Scientist: The target is an Asp23/Gls24 family envelope stress response protein from Actinomycetes. Its site takes in two strands, nearby loops and one face of a helix, and the binder is an antibody Fv.

Target sequence: MPEPRAQFELEVSHAHAIAEAVQKLNGVAGLDGGRYGSVNLLFPGERVSGMRRPDPRDDRHLQINVRVDISAQPDLYRLAEEIRSTARKACTELDRVDVEFSDAVDGLSAAPSKD

Starting design: VH: EVQLVESGGGLVQPGGSLRLSCAASGFIFSVAVMNWVRQAPGKGLEWVGEIYDEANGYTTHYAESVKGRFTISRDDSKNSLYLQMNSLKTEDTAVYYCAREDEKQTGWVVRILGLDPWGQGTTVTVSS VL: DIVMTQTPLSLSVTPGQPASISCKSSQSLVNSSGYNVLNWVLQKPGQSPQRLIYEASTRDSGVPDRFSGSGSGTDFTLKISRVEAEDVGVYYCMQAYYYPTFGQGTKLEIK

This is the structural model for those sequences.
């Protein structure tokens, strides 16, 4: 007889670990809180920008909104898979990680070149 | 200038109903988490409830003392917050304030700073 | 709910003398970023509440530097180094770590 699945609540420590790990990936410029800063994962006394629960009752399902660095010319399908894998390694209790590439930057445009 | 202005207070009998309004200006109301706080005569401050923004599903939470009787709503197109009060009791007699949840973002962390600003208040008197 | 306990509930101070108000919470108010989600709020006679201090020790703009907040976790203190006549009113501590709750208030009077 299979054992019942252990109760899991996504905590702020899980969100921080996920955010730190994902932001280190090549091609990731950051997490994107969306227009008006409205994409948030809610916790007591703080929020994590650039994540949300697509279903507020399912703590094993997370969405991550990513700002991509297009100067690396990333393969977005491979990057999304790497982000999902990285998030699940940082929080093994997750069942589903949705990745949205919701913003883009060009890391080579930080300073104007001399003509 | 950030402003919150409450209205709709008055005298009502026990068991009656009243609807309060809070008009907001000087900030982007549609993304703000809004709160109601009350103060009975000669007493301290008591949180009544909160309502989240649209991105967070307009989720509401209430103090136990008002749960089931009070309903918080908002109309983002009018920059307005509402408190519908039903089945009023004499214990609901108070000045009612609206207040904004203040926050600060640093990187991917959004810190909750507390309640700022507060409105001027509107008085509700429940008397038999 | 997080219970906030203030002491004293009433304080009578000679002008120019210091005042100190204690606030204790039933649980830690420190978020994972290391900040205390603790406000000090002043309600002057006939006025609405005004936030003075957030994050336990950060003064709001326009608040005189004679006001200082300190403490962490569950124990917090508001100090006024030199009380002035305009400081009269009721001082509340308030947490916003969870659903907001308030201390009972401390009425400050000039004697």
């Amino acid at each position: 007889m299979p054992e019942p699945r252990a109760q899991f609540e996504l905590e702020v420590s899980h969100a921080h670990a996920i955010a730190e790990a994902v932001q280190k990936l090549n091609g990731v410029a950051g997490l994107d809180g969306g227009r008006y800063g409205s994409v948030n994962l809610l916790f007591p006394g703080e929020r994590v920008s650039g994540m949300r629960r697509p279903d507020p009752r399912d703590d094993r399902h997370l969405q991550i909104n990513v700002r991509v660095d297009i100067s690396a010319q990333p393969d977005l399908y491979r990057l999304a898979e790497e982000i999902r894998s990285t998030a699940r390694k940082a929080c093994t209790e997750l069942d589903r990680v949705d990745v949205e590439f919701s913003d883009a930057v060009d890391g080579l445009s930080a300073a104007p070149s001399k003509d | 200038e950030v402003q919150l202005v409450e209205s709709g207070g008055g005298l009502v009998q026990p068991g009656g109903s009243l609807r309060l309004s809070c008009a907001a200006s000087g900030f982007i109301f549609s993304v703000a988490v809004m709160n109601w706080v009350r103060q009975a005569p000669g007493k301290g401050l008591e949180w009544v409830g909160e309502i989240y923004d649209e991105a967070n599903g307009y989720t509401t939470h209430y103090a136990e003392s008002v749960k089931g009787r009070f309903t918080i709503s908002r109309d983002d197109s009018k920059n307005s917050l509402y408190l519908q009060m039903n089945s009023l009791k004499t214990e609901d007699t108070a000045v009612y304030y609206c207040a904004r949840e203040d926050e600060k973002q640093t990187g991917w962390v959004v810190r909750i700073l507390g309640l700022d600003p507060w409105g001027q208040g509107t008085t509700v008197t429940v008397s038999s | 709910d997080i219970v906030m306990t203030q002491t004293p509930l009433s304080l009578s101070v000679t002008p120019g003398q210091p005042a100190s108000i204690s606030c204790k919470s039933s649980q830690s108010l420190v978020n994972s970023s290391g900040y205390n989600v603790l406000n000090w709020v002043l309600q002057k006679p006939g006025q609405s509440p005004q936030r003075l201090i957030y994050e336990a020790s950060t003064r709001d703009s326009g608040v005189p530097d004679r006001f200082s907040g300190s403490g962490s976790g569950t124990d917090f203190t508001l100090k006024i180094s030199r009380v002035e006549a305009e400081d009269v009113g009721v001082y509340y501590c308030m947490q916003a770590y969870y659903y907001p709750t308030f201390g009972q208030g401390t009425k400050l009077e000039i004697k």

Colleague: Numbering is sequential along each chain, and binder residues carry a VH or VL label. Every structure and outcome here is a computed prediction, and none has been confirmed by experiment. Each variant is built on the best design so far, the incumbent, and compared with it.

Scientist: VL Tyr97, in CDR-L3, rests against target Pro44 and makes a backbone hydrogen bond with target Gly45. What does Y97N do?

Colleague: It ranks worse, so the starting design stays. Asparagine keeps the backbone bond but loses the proline contact. VL Tyr98 now touches that proline, apparently without making up for the missing ring.

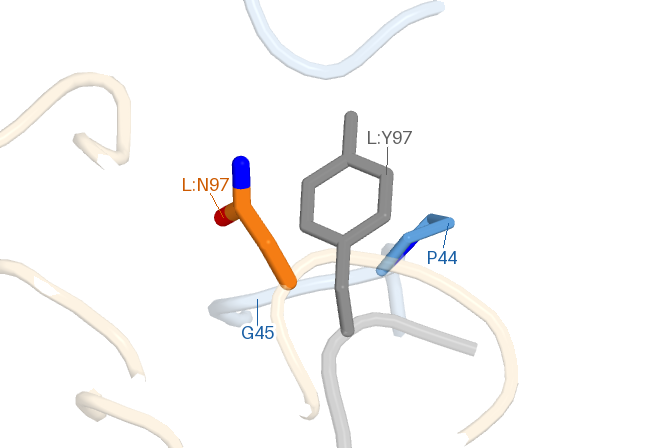
VL Y97N beside target Pro44 and Gly45, with the old side chain gray, the new one orange and target residues blue. Only one of the repeated predictions is pictured each time, with dashes for its possible hydrogen bonds; the discussion ignores those that don't recur across predictions.

Scientist: VH Ile112, in CDR-H3, lies against target Gly45, Glu46 and Arg47, bonding to the glycine backbone to backbone. How does I112S fare?

Colleague: It ranks far worse and is dropped. The prediction cannot place the binder reliably, so there are no new contacts to read. A small polar serine may leave too little bulk to seat the loop.

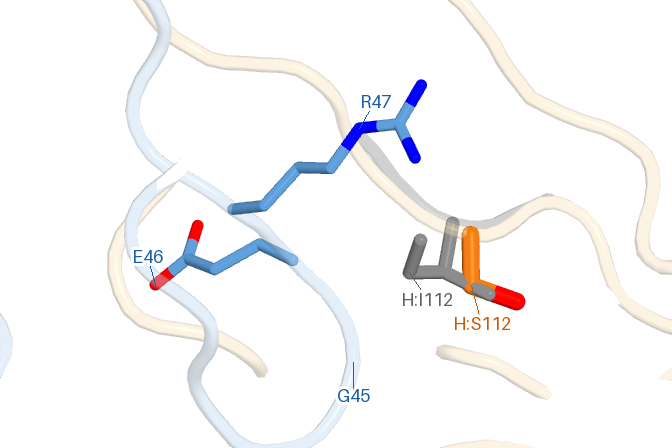
VH I112S with target Gly45, Glu46 and Arg47.

Scientist: VH Val110 touches target Arg47 and pairs with its backbone. What about V110I?

Colleague: That is a better predicted binder and becomes the incumbent. Isoleucine keeps those interactions and also reaches target Asn40 and Ser49. Its extra carbon probably covers more of the strand surface, while it retains the beta branching that suits an extended backbone.

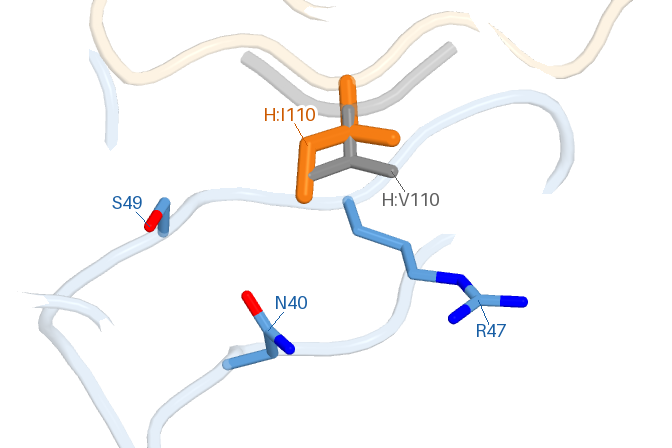
VH V110I with target Asn40, Arg47 and Ser49.

Scientist: With VH Ile110 lying across target Asn40, Arg47 and Ser49, what follows from I110R?

Colleague: The variant ranks worse, and isoleucine stays. Arginine keeps the backbone pairing and adds a hydrogen bond to the backbone of target Gly37. However, it loses target Ser49 and brings a positive charge close to target Arg47, and that repulsion likely outweighs the gain.

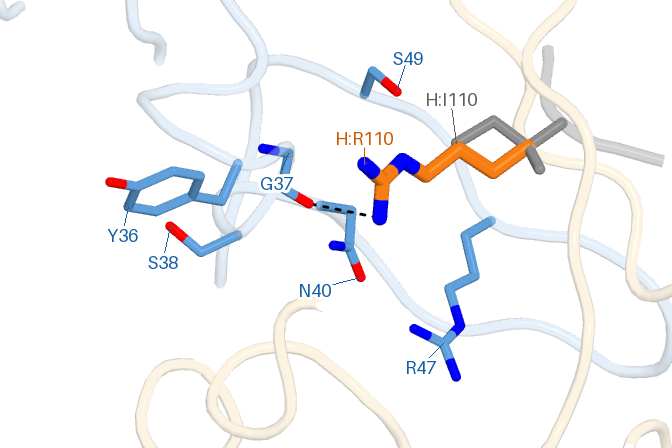
VH I110R with target Gly37, Asn40, Arg47 and Ser49.

Scientist: VL Asn31, in CDR-L1, contacts target Gly45 and Glu46 and hydrogen-bonds to the glycine's backbone. How does N31V compare?

Colleague: It ranks about the same, so the incumbent stands. Valine gives up the hydrogen bond but still touches both residues, which suggests that this bond adds little overall.

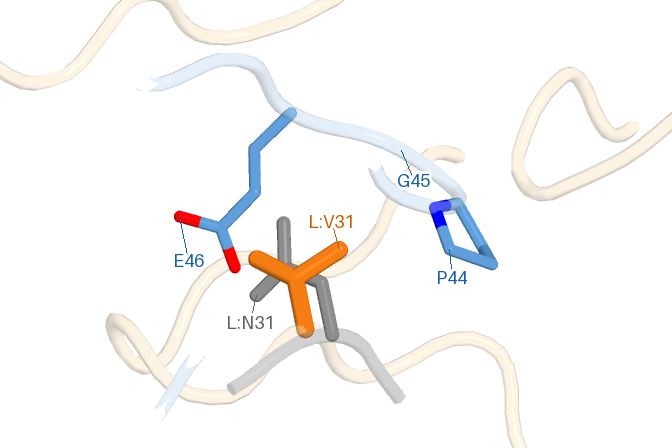
VL N31V with target Pro44, Gly45 and Glu46.

Scientist: Back at VL Tyr97, with its ring on target Pro44 and its backbone bonded to target Gly45, what does Y97G do?

Colleague: It gives a far poorer predicted binder and is discarded. No trustworthy arrangement of the complex emerges. Glycine removes the side chain and makes the backbone more flexible, which could explain why it costs more than asparagine does.

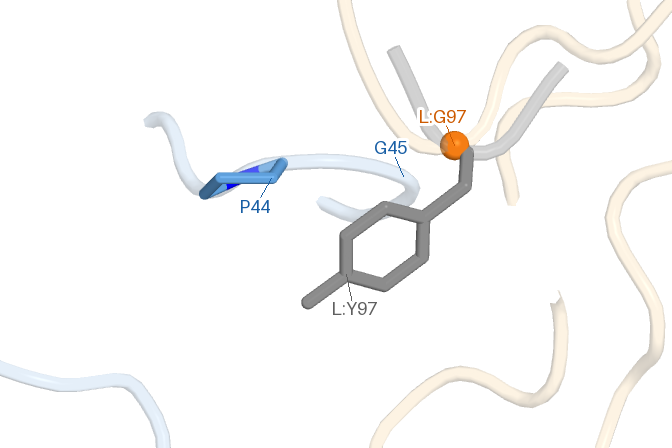
VL Y97G with target Pro44 and Gly45.

Scientist: VH Tyr52, in CDR-H2, leans on target Leu42. Where does Y52R rank?

Colleague: It ranks better and is carried forward. Arginine still touches the leucine, as its long aliphatic stem allows. Around it, VH Asp53 gains a salt bridge with target Arg47, VH Asn56 bonds to the backbone of target Leu42, and VH Val31 replaces VH Ala55 against target Ser38. The benefit may come from this resettling of its neighbours.

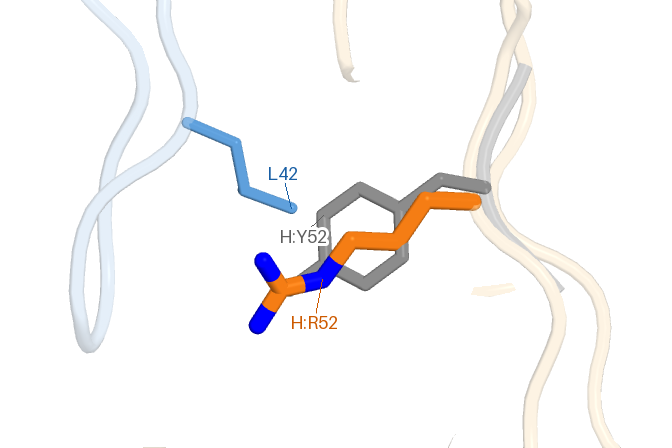
VH Y52R with target Leu42, the old binder laid onto the new pose.

Scientist: VH Ile112 currently touches target Gly45 and Glu46, with its backbone bond to the glycine. What happens with I112Y?

Colleague: The design ranks far worse, so isoleucine remains. Tyrosine makes the same local contacts, which therefore don't explain the drop. Elsewhere some contacts form, but VH Asp53 loses its salt bridge, and VH Ile28 and VH Val31 part from target Tyr36 and Ser38, respectively. Perhaps the ring shifts the fit. Taken with serine, it suggests a need for a medium-sized aliphatic residue.

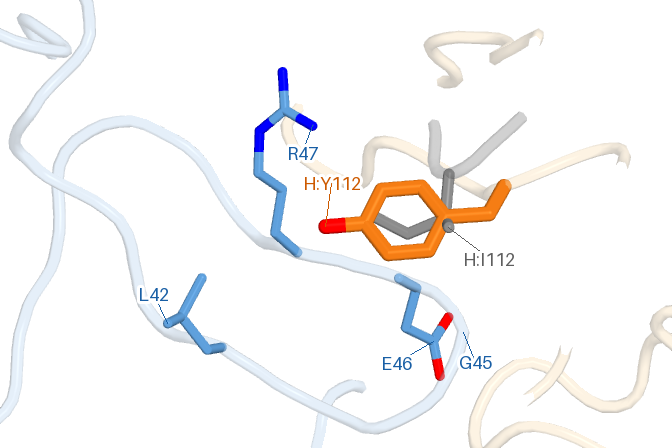
VH I112Y with target Leu42, Gly45, Glu46 and Arg47.

Scientist: VH Trp108 sits against His16, Ala19, Glu20 and Gln23 of the target's helix, and pairs with the backbone of target Ser49. What is the effect of W108Y?

Colleague: This variant ranks better and takes over as incumbent. Tyrosine keeps the backbone pairing and the helix contacts apart from target Gln23, and adds a hydrogen bond to target Glu20. A ring tipped with a hydroxyl seems well suited to this partly polar surface.

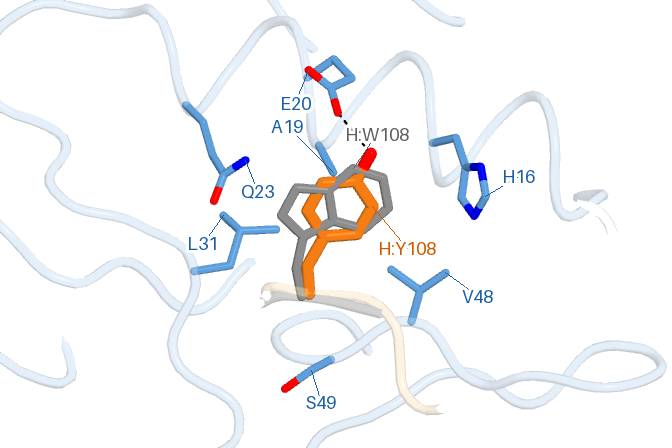
VH W108Y with target His16, Ala19, Glu20, Gln23 and Ser49.

Scientist: VH Arg111 only grazes target Gly45. What comes of R111N?

Colleague: The ranking is essentially unchanged, and arginine is retained. Asparagine brushes target Gly45 and Glu46, while VL Ser32 loses touch with target Val12. The side chain at VH 111 probably contributes little to the interface.

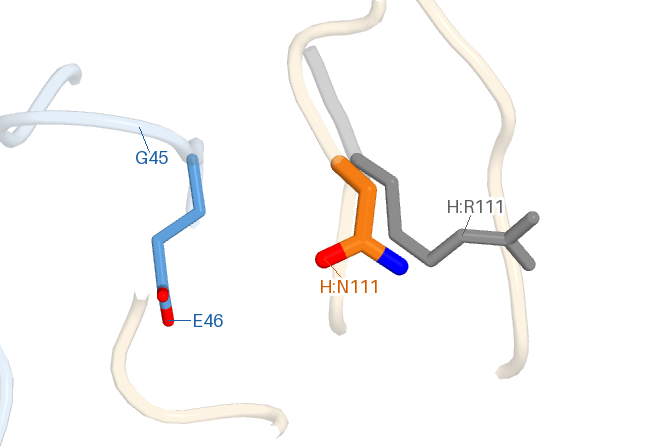
VH R111N with target Gly45 and Glu46.

Scientist: VH Ala32, in CDR-H1, is in marginal contact with target Arg47. How about A32D?

Colleague: It comes out about level with the incumbent and is not kept. Aspartate also hardly reaches the arginine, although VH Glu101 gains a salt bridge to it. An opposite charge presumably needs closer placement to help.

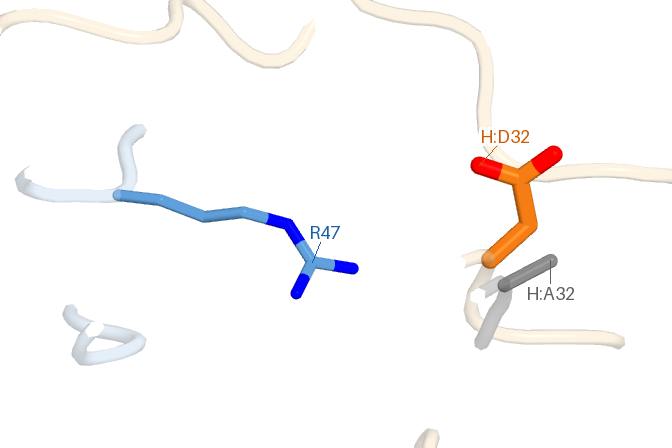
VH A32D with target Arg47.

Scientist: VH Asp53 forms a salt bridge with target Arg47. What does the substitution D53R bring?

Colleague: A far poorer predicted binder, so aspartate stays. The new arginine hydrogen-bonds to target Asn40 and the backbone of target Gly37, but puts like charge beside target Arg47. VH Asn56 also loses its bonds to target Asn40 and Leu42. Turning attraction into repulsion is the likely main cost, even though VH Glu101 picks up a bridge to the target's arginine.

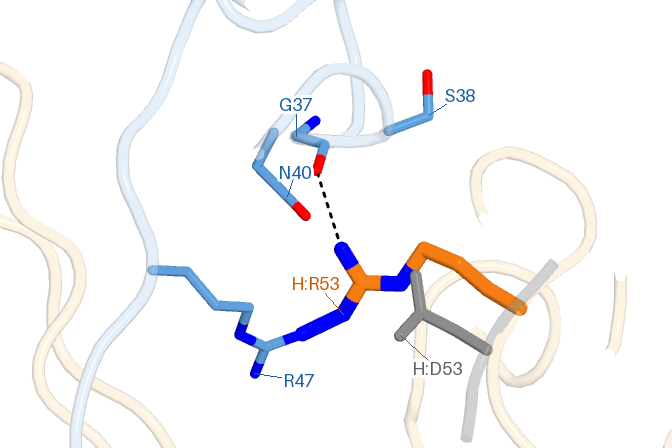
VH D53R with target Gly37, Ser38, Asn40 and Arg47.

Scientist: VL Tyr97 still meets target Pro44 and the backbone of target Gly45. How does Y97F do?

Colleague: It ranks much the same, leaving tyrosine in place. Phenylalanine preserves both interactions, though VH Glu103 sits less snugly against target Arg47. The ring appears to matter here, and the hydroxyl seems dispensable.

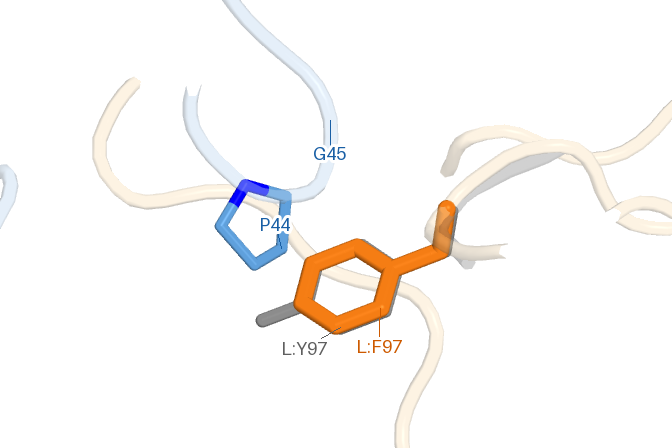
VL Y97F with target Pro44 and Gly45.

Scientist: And VL Y97N on the present incumbent, where the tyrosine has those same partners?

Colleague: It again ranks worse and is set aside. The backbone bond survives and the contact with target Pro44 goes. At target Glu46, VL Ser33 gains a hydrogen bond while VL Ser32 loses its backbone bond. The same result in a different background supports a role for the ring against the proline.

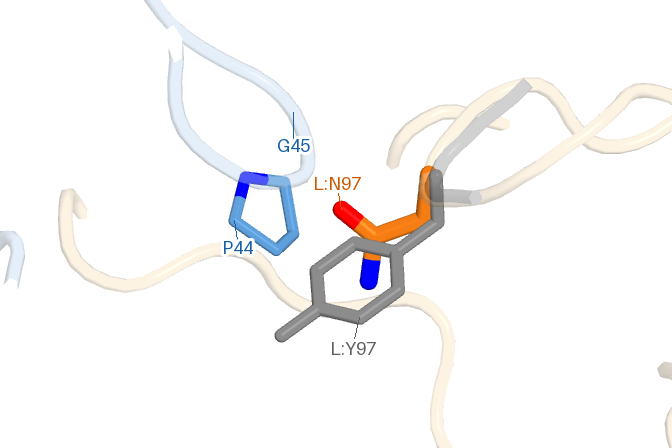
VL Y97N with target Pro44 and Gly45.

Scientist: VL Ser32 touches target Val12 and hydrogen-bonds to target Glu46 through both backbone and side chain. What does S32W do?

Colleague: It is a better predicted binder and the new incumbent. Tryptophan gives up the side-chain bond, keeps the backbone one and spreads over target Val12, Ser13 and His16. VH Tyr108 also gains a hydrogen bond to target His16, as does VL Ser33 to target Glu46. Covering the helix with a broad ring probably repays the lost bond.

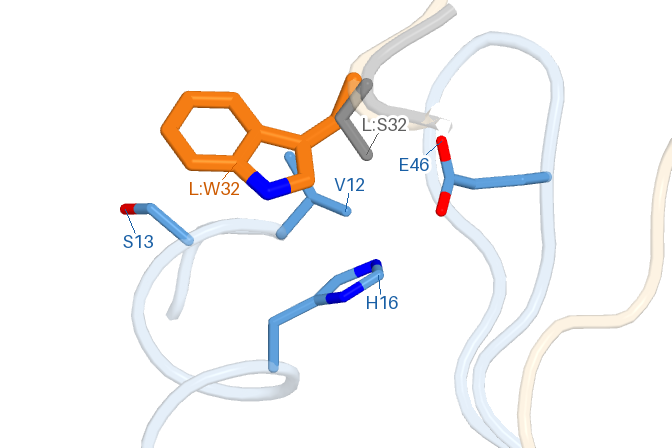
VL S32W with target Val12, Ser13, His16 and Glu46.

Scientist: From VL Trp32, lying over target Val12, Ser13 and His16, where does W32T lead?

Colleague: It ranks worse, so tryptophan is kept. Threonine restores a side-chain bond to target Glu46 but leaves the helix. The bond from VH Tyr108 to target His16 goes too, along with the backbone bond from VL Ser33 to target Glu46. As with serine, a small hydroxyl side chain seems to offer less than helix coverage.

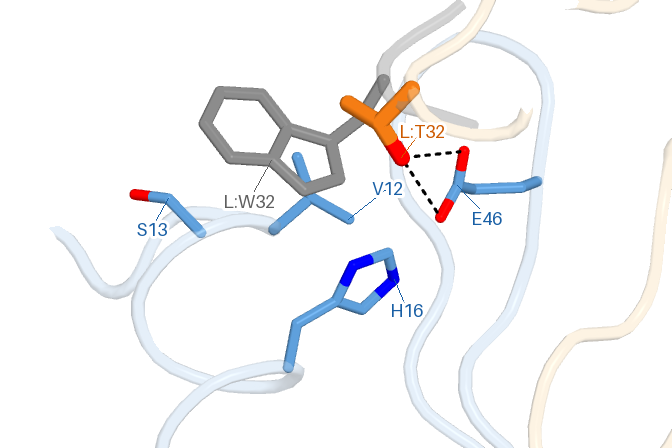
VL W32T with target Val12, Ser13, His16 and Glu46.

Scientist: Which design is best overall?

Colleague: The one combining VH V110I, VH Y52R, VH W108Y and VL S32W. It ranks far better than the start, and its interface is predicted with confidence.

Final design: VH: EVQLVESGGGLVQPGGSLRLSCAASGFIFSVAVMNWVRQAPGKGLEWVGEIRDEANGYTTHYAESVKGRFTISRDDSKNSLYLQMNSLKTEDTAVYYCAREDEKQTGYVIRILGLDPWGQGTTVTVSS VL: DIVMTQTPLSLSVTPGQPASISCKSSQSLVNWSGYNVLNWVLQKPGQSPQRLIYEASTRDSGVPDRFSGSGSGTDFTLKISRVEAEDVGVYYCMQAYYYPTFGQGTKLEIK

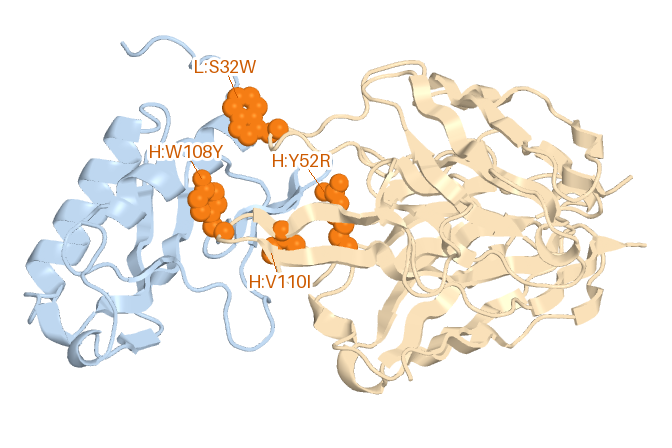
The whole final complex, with the target pale blue, the binder pale orange and side chains that differ from the start as orange spheres.

Scientist: So what does this target want from a binder?

Colleague: The predictions favor a CDR-H3 that pairs along the target's backbone, with VH 108, 110 and 112 meeting target Ser49, Arg47 and Gly45. Among the residues tried, they prefer isoleucine at VH 110 and 112. They also favor aromatic rings: tyrosine at VH 108 and tryptophan at VL 32 against the helix, and tyrosine or phenylalanine at VL 97 against target Pro44. In CDR-H2, they prefer arginine at VH 52 beside target Leu42, and aspartate at VH 53 facing target Arg47.

They disfavor positive charge close to that target arginine, as at VH 53 or 110, a small polar or bulky aromatic residue at VH 112, and loss of the ring at VL 32 or 97. In these models, a new hydrogen bond seldom pays if it comes with lost surface contact or a like charge nearby.